# Designing a minibinder against ZapA

The site on the bacterial cell division protein ZapA posed a problem of mixed chemistry: a binder had to cover hydrophobic side chains on helices and strands while accommodating the polar and charged groups among them. All structures and binding effects described here were inferred by computation, not observed in experiments.

Target sequence: MANEQQHVTVTIMGRNYTLRAEEDAQYVRMIAAYVDDKLQEIAKVSPRMSTTRLAILAAINIADELHKLEQRQKSGGTRESDMTIDRIINKVESSKG

Starting binder, 90 residues: MSSKEIIEEIMEKLAEAGKKRSVREAARAIGRVAKEYFKEEDPEVYRIIRYLARILNRPPNPDDPEIDRLKFILMILLAVMLIDLIEEAE

Structure prediction before any mutation:
């Protein structure tokens, strides 16, 4: 293997992104397809919402899952982040988008 | 720094993000861009991007591959978000 890094081009919400795949290109394609699928799911139920707002909502869900997993692994919690995430979700949902 | 230069920087850091260490570097770059160009223009979105980028910049969690996967997903979402904002400003 002369090249340990691979470049993978994926499409998310109609824009191309080139990613480096440290382990293999299939992993990167799977992640990008998951991201695109999630953004398109949100877009179906909120068709007036911009790509930015779609990405924010998806990102907040991911951040919440990360906090849950990190709380399981840490004995001392970082509670301030959870309150901020709730505020962000409410703001994005209340902006009609 | 022009919109094209900003997008190129984000795309370069995103291209490096396939490595676990690159996710933290991409998150720092995204945070710097958001602070420099959106803090005054859209402080609400800036705060969201800053918060999410700080989550990505936390030390690695070694025991759960789902955490690594979620961090990679989140980094891609931040890049999509920021690039969409820059392109709409054009």
């Amino acid at each position: 293997m002369a090249n340990e890094q691979q470049h993978v081009t994926v499409t998310i919400m109609g824009r191309n992104y080139t990613l480096r795949a440290e382990e293999d290109a299939q992993y990167v394609r799977m992640i990008a397809a998951y991201v695109d699928d999630k953004l398109q799911e949100i877009a179906k139920v909120s068709p007036r919402m911009s790509t930015t707002r779609l990405a924010i909502l998806a990102a907040i869900n991911i951040a919440d899952e990360l906090h849950k997993l990190e709380q399981r692994q840490k004995s001392g919690g970082t509670r301030e982040s959870d309150m901020t995430i709730d505020r962000i979700i409410n703001k994005v949902e209340s902006s009609k988008g | 720094m022009s919109s094209k230069e900003i997008i190129e920087e984000i795309m370069e850091k995103l291209a490096e993000a396939g490595k676990k260490r690159s996710v933290r570097e991409a998150a720092r770059a995204i945070g710097r861009v958001a602070k420099e160009y959106f803090k005054e223009e859209d402080p609400e979105v800036y705060r969201i991007i800053r918060y999410l980028a700080r989550i990505l910049n936390r030390p690695p969690n070694p025991d759960d591959p789902e955490i690594d996967r979620l961090k990679f997903i989140l980094m891609i979402l931040l890049a999509v978000m920021l690039i969409d904002l820059i392109e709409e400003a054009e």

Each design was made from the best one so far, called the working design, and compared with it.

1. D84A replaced a binder helix 4 aspartate that touched target Thr51 and hydrogen-bonded to Thr52. Calculations indicated that the substitution favored complex formation, and it entered the working design. Ala84 rested against both threonines, while binder Glu88 gained a hydrogen bond to target Thr52. Alanine may have avoided the cost of partly burying a charge.

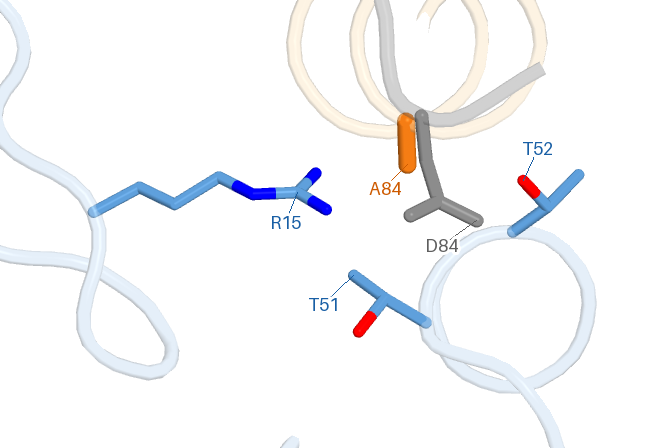
D84A with target Arg15, Thr51 and Thr52, showing the old side chain in gray, the new one in orange and target residues in blue. Only one of the repeated predictions is pictured each time, with dashes for its possible hydrogen bonds; only those that persist from model to model count as bonds in the text.

2. M11F, N61S and M81L came together. Binder Met11 had touched target Tyr17 and Thr18, Asn61 had grazed Glu70 and Gln73, and Met81 had met Ala55 and Ile56. Once they were introduced, the predicted interaction weakened, and they were dropped. Phe11 traded target Thr18 for Leu19, Ser61 grazed only Gln73, and Leu81 added Thr52. Binder Lys19 lost its salt bridge to target Glu22, and binder Val45 and Ile48 left target Ile56. No single substitution could be blamed.

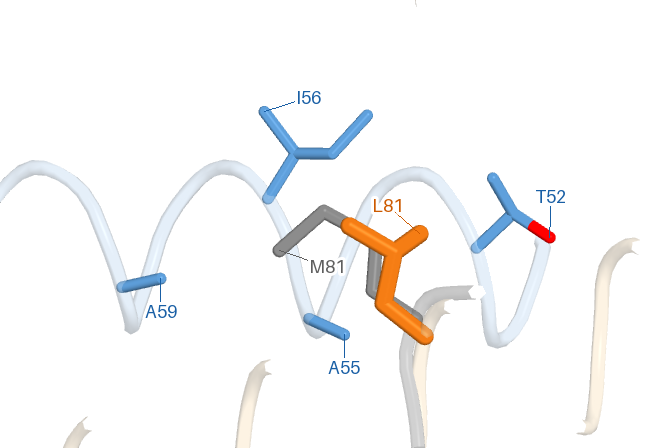
M81L with target Thr52, Ala55, Ile56 and Ala59.

3. Y51F, I73R and L77K were combined. Binder Tyr51 had touched target Ile85; Ile73 had contacted Ile31, Tyr34, Val35 and Ile62; and Leu77 had sat among Val35, Leu39, Ala58 and Ala59. The computed binding verdict was strongly unfavorable, and the working design stood. The binder adopted a different pose, with Phe51 on target Ile88, Arg73 brushing Glu65 and Lys77 forming a salt bridge to it. The hydrophobic surface probably could not accommodate the new charges.

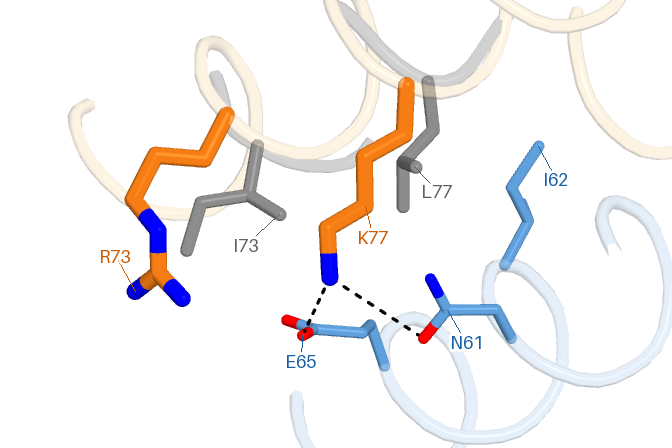
L77K and I73R with target Asn61, Ile62 and Glu65, the old binder overlaid on the new pose.

4. L77A shortened the binder leucine lying among target Val35, Leu39, Ala58 and Ala59. Versus the working design, this variant was predicted to be a much weaker binder and was discarded. Ala77 reached only target Ala59, suggesting that a side chain here had to fill the pocket as well as be nonpolar.

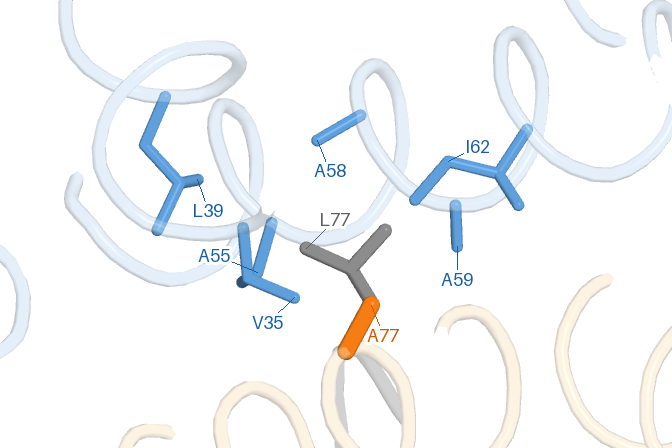
L77A with target Val35, Leu39, Ala55, Ala58, Ala59 and Ile62.

5. P62R changed a binder loop proline that had no lasting contact with ZapA. Carrying it, the binder formed a modelled interaction that roughly matched the working design's, so proline stayed. Arg62 only skimmed target Gln73, apparently too lightly to matter.

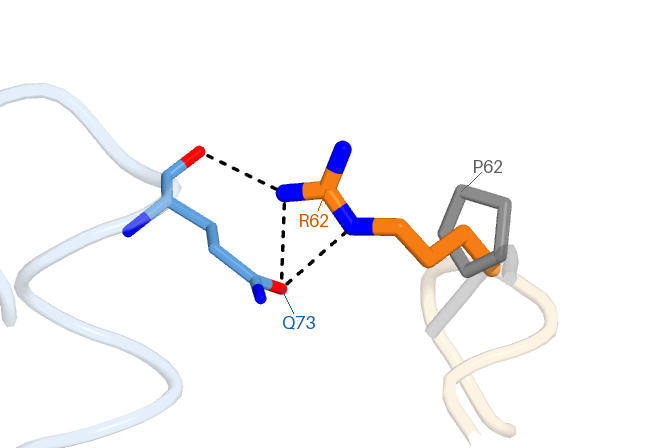
P62R with target Gln73.

6. I30L, I76M and V80I came together. Binder Ile30, in helix 2, had made no regular target contact; in helix 4, Ile76 had touched target Val35, and Val80 had touched Ile12 and Tyr17. Calculations indicated that the set strongly favored complex formation, and all three were carried forward. Met76 reached target Ile12, Ile31, Ala32 and Val35, Ile80 kept only Ile12, and Leu30 stayed off the interface. Binder Met11 also gained target Leu19, and binder Arg21 gained Tyr27. Methionine's flexible reach plausibly helped, but its share was not isolated.

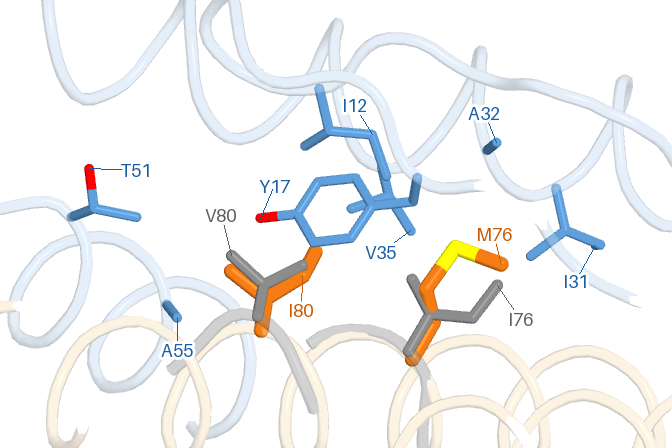
I76M and V80I with target Ile12, Tyr17, Ile31, Ala32 and Val35.

7. F72A removed a binder helix 4 ring that lay against target Tyr27 and Ile31. Once it was introduced, the predicted interaction weakened sharply, so phenylalanine stayed. Ala72 kept only target Ile31, and binder Arg21 also lost Tyr27. The ring likely both covered this patch and supported neighboring contacts.

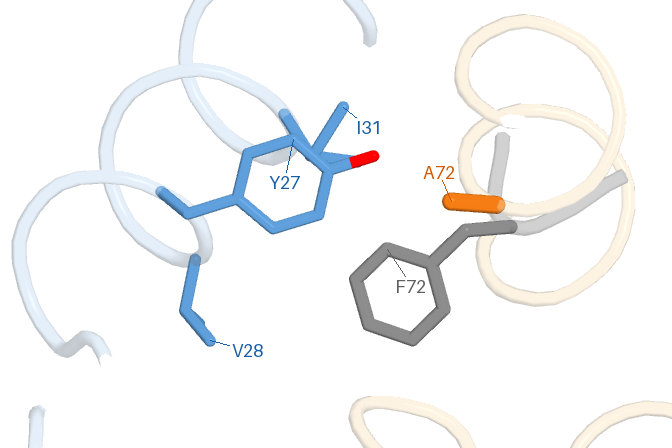
F72A with target Tyr27, Val28 and Ile31.

8. E12W, L70F and E87R were combined. Binder Glu12 had grazed target Arg20, Leu70 had touched Ile62, Glu65 and Leu66, and Glu87 had formed a salt bridge with Arg15. The computed binding verdict was unfavorable, and none was kept. Trp12 lay on target Arg20, Phe70 exchanged Leu66 for Leu69, and Arg87 put a positive charge beside Arg15. Turning attraction into repulsion was a plausible cause, though not tested alone.

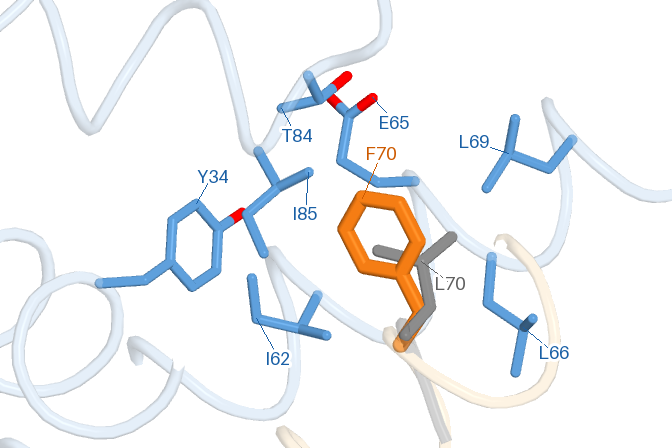
L70F with target Ile62, Glu65, Leu66 and Leu69.

9. E8R reversed the charge of a binder helix 1 residue without persistent target contact. Versus the working design, the variant was predicted to bind about equally well, and it was not adopted. Arg8 also stayed clear of ZapA, which probably explained the indifference.

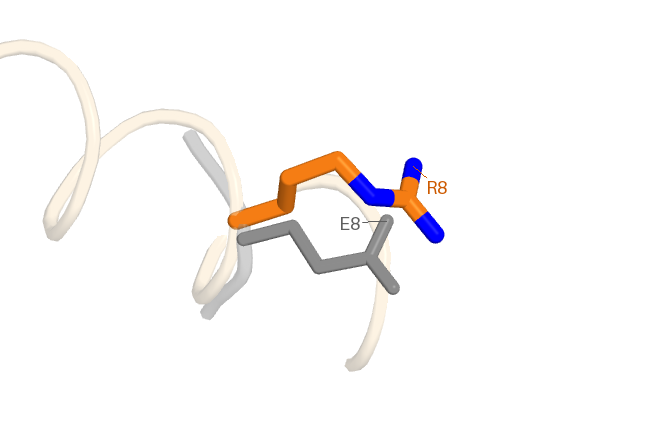
E8R, with no target residue near enough to draw.

10. K19R replaced a binder helix 1 lysine that had a salt bridge to target Glu22 and a backbone hydrogen bond to Asp24. With arginine, the modelled interaction was about as strong as before, and lysine remained. Arg19 leaned on target Glu22 and approached the like-charged Arg20. These seemingly poorer contacts did not explain the even result.

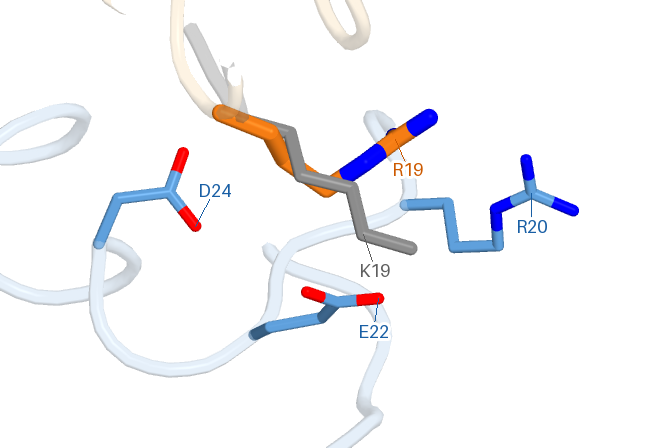
K19R with target Arg20, Glu22 and Asp24.

11. R21G removed a binder loop side chain that rested on target Tyr27. Calculations indicated that it disfavored complex formation, and it was dropped. Gly21 made no lasting contact, and helix 1 rearranged its packing, with binder Met11 and Ala15 leaving target Leu19. Lost tyrosine contact and a looser loop may both have contributed.

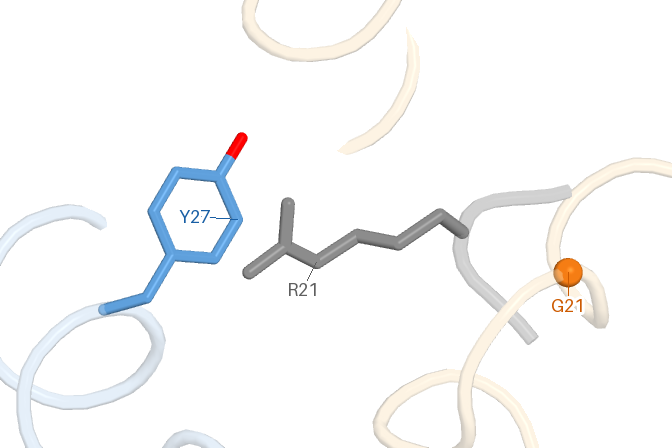
R21G with target Tyr27.

12. I67M changed a binder helix 4 residue touching target Leu66 and Leu69. Once it was introduced, the predicted interaction persisted essentially unaltered, and isoleucine was retained. Met67 touched target Leu69 and Glu70, apparently an even trade.

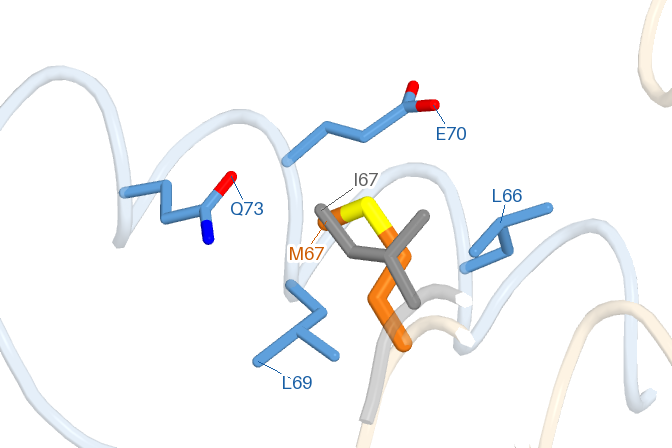
I67M with target Leu66, Leu69, Glu70 and Gln73.

13. M11Q, F72W and L77W came together. Binder Met11 had touched target Tyr17 and Leu19, Phe72 had covered Tyr27 and Ile31, and Leu77 had filled the pocket of Val35, Leu39, Ala55, Ala58 and Ala59. The computed binding verdict was strongly unfavorable, and the set was discarded. The binder could not be placed reliably, so no new contacts could be read. Crowding by the tryptophans remained only a guess.

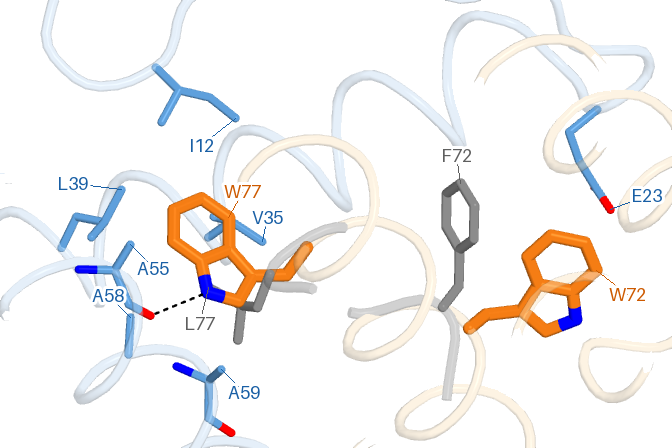
L77W and F72W with target Ile12, Glu23, Val35, Leu39, Ala55, Ala58 and Ala59.

14. M11F alone replaced the binder methionine lying on target Tyr17 and Leu19. Versus the working design, this variant was expected to bind far more weakly and was rejected. Phe11 kept only target Tyr17, while binder Arg21 lost Tyr27 and binder Leu77 lost Ala55. A rigid ring may have fitted the strand less well than methionine, consistent with design 2.

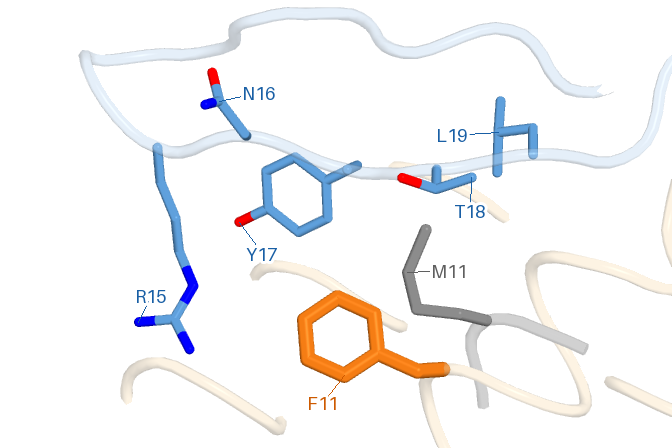
M11F with target Arg15, Asn16, Tyr17, Thr18 and Leu19.

15. R58K, I67L and L77F were combined. Binder Arg58, in a loop, had formed a salt bridge with target Glu70, Ile67 had touched Leu66 and Leu69, and Leu77 had occupied its pocket. Carrying these, the binder formed a far weaker modelled interaction, and the working design stood. Lys58 merely brushed target Glu70, Leu67 kept only Leu69, and Phe77 added Lys38 and Ile62 but lost Ala55. Binder Leu70 lost target Ile62, and binder Met76 lost Ile12. The ring perhaps disturbed nearby packing, though the missing salt bridge could also have mattered.

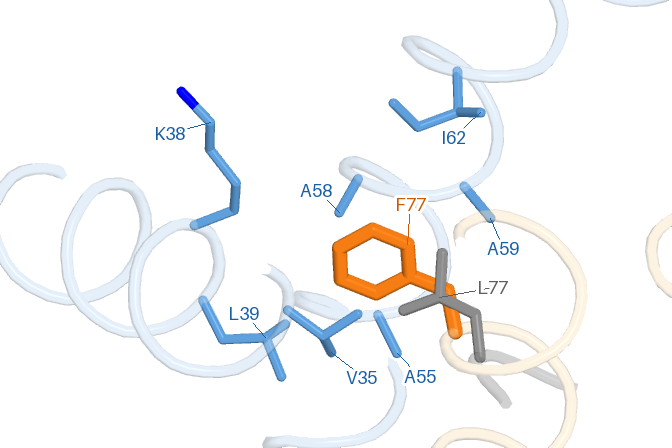
L77F with target Val35, Lys38, Leu39, Ala55, Ala58, Ala59 and Ile62.

16. L70F alone enlarged the binder helix 4 leucine touching target Ile62, Glu65 and Leu66. Calculations indicated that it was roughly neutral toward complex formation, and leucine stayed. Phe70 again exchanged target Leu66 for Leu69. This position seemed to have room for a ring, which pointed to E12W, E87R or the combination as the problem in design 8.

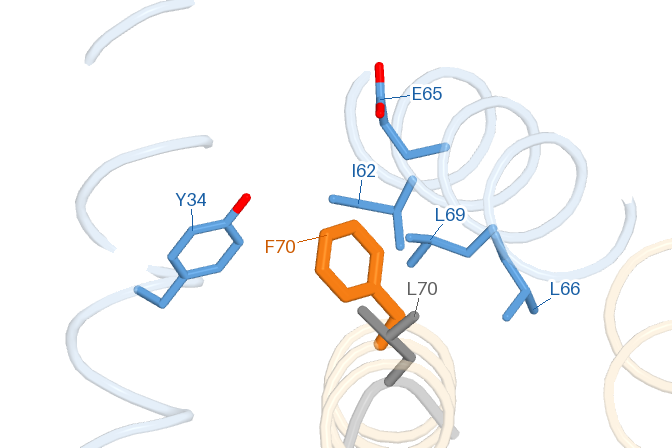
L70F with target Tyr34, Ile62, Glu65, Leu66 and Leu69.

The best design overall was design 6, carrying I30L, I76M, V80I and D84A. It was predicted to bind far better than the start, with a confidently modelled interface.

Final sequence: MSSKEIIEEIMEKLAEAGKKRSVREAARALGRVAKEYFKEEDPEVYRIIRYLARILNRPPNPDDPEIDRLKFILMMLLAIMLIALIEEAE

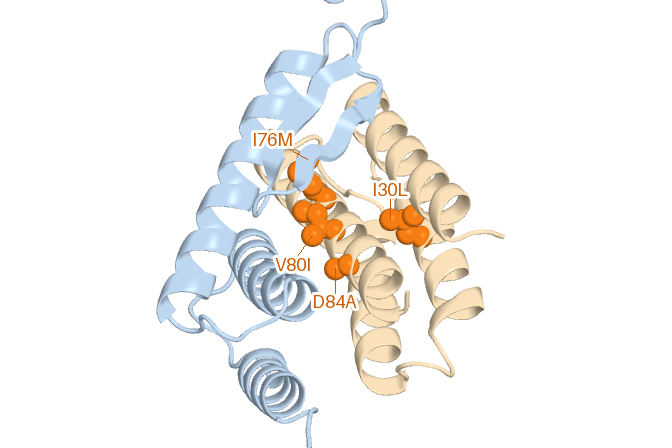
The final complex, with ZapA in pale blue, the binder in pale orange and side chains differing from the start as orange spheres.

The predictions favored a hydrophobic face on binder helix 4: leucine at 77 in the pocket around target Val35 and Ala59, phenylalanine at 72 against target Tyr27 and Ile31, and a small, uncharged alanine at 84 beside target Thr52. Binder Met76 and Ile80 were favored as a set with Leu30. Flexible Met11 on the target's strand and Arg21 on target Tyr27 supported this face, while binder positions 8, 19, 62, 67 and 70 tolerated the single substitutions tried. The predictions disfavored shrinking binder residues 21, 72 or 77, or putting phenylalanine at 11. On the less certain evidence of combined substitutions, they also disfavored positive charges at 73 and 77, aromatic bulk at 77, and a positive charge facing target Arg15.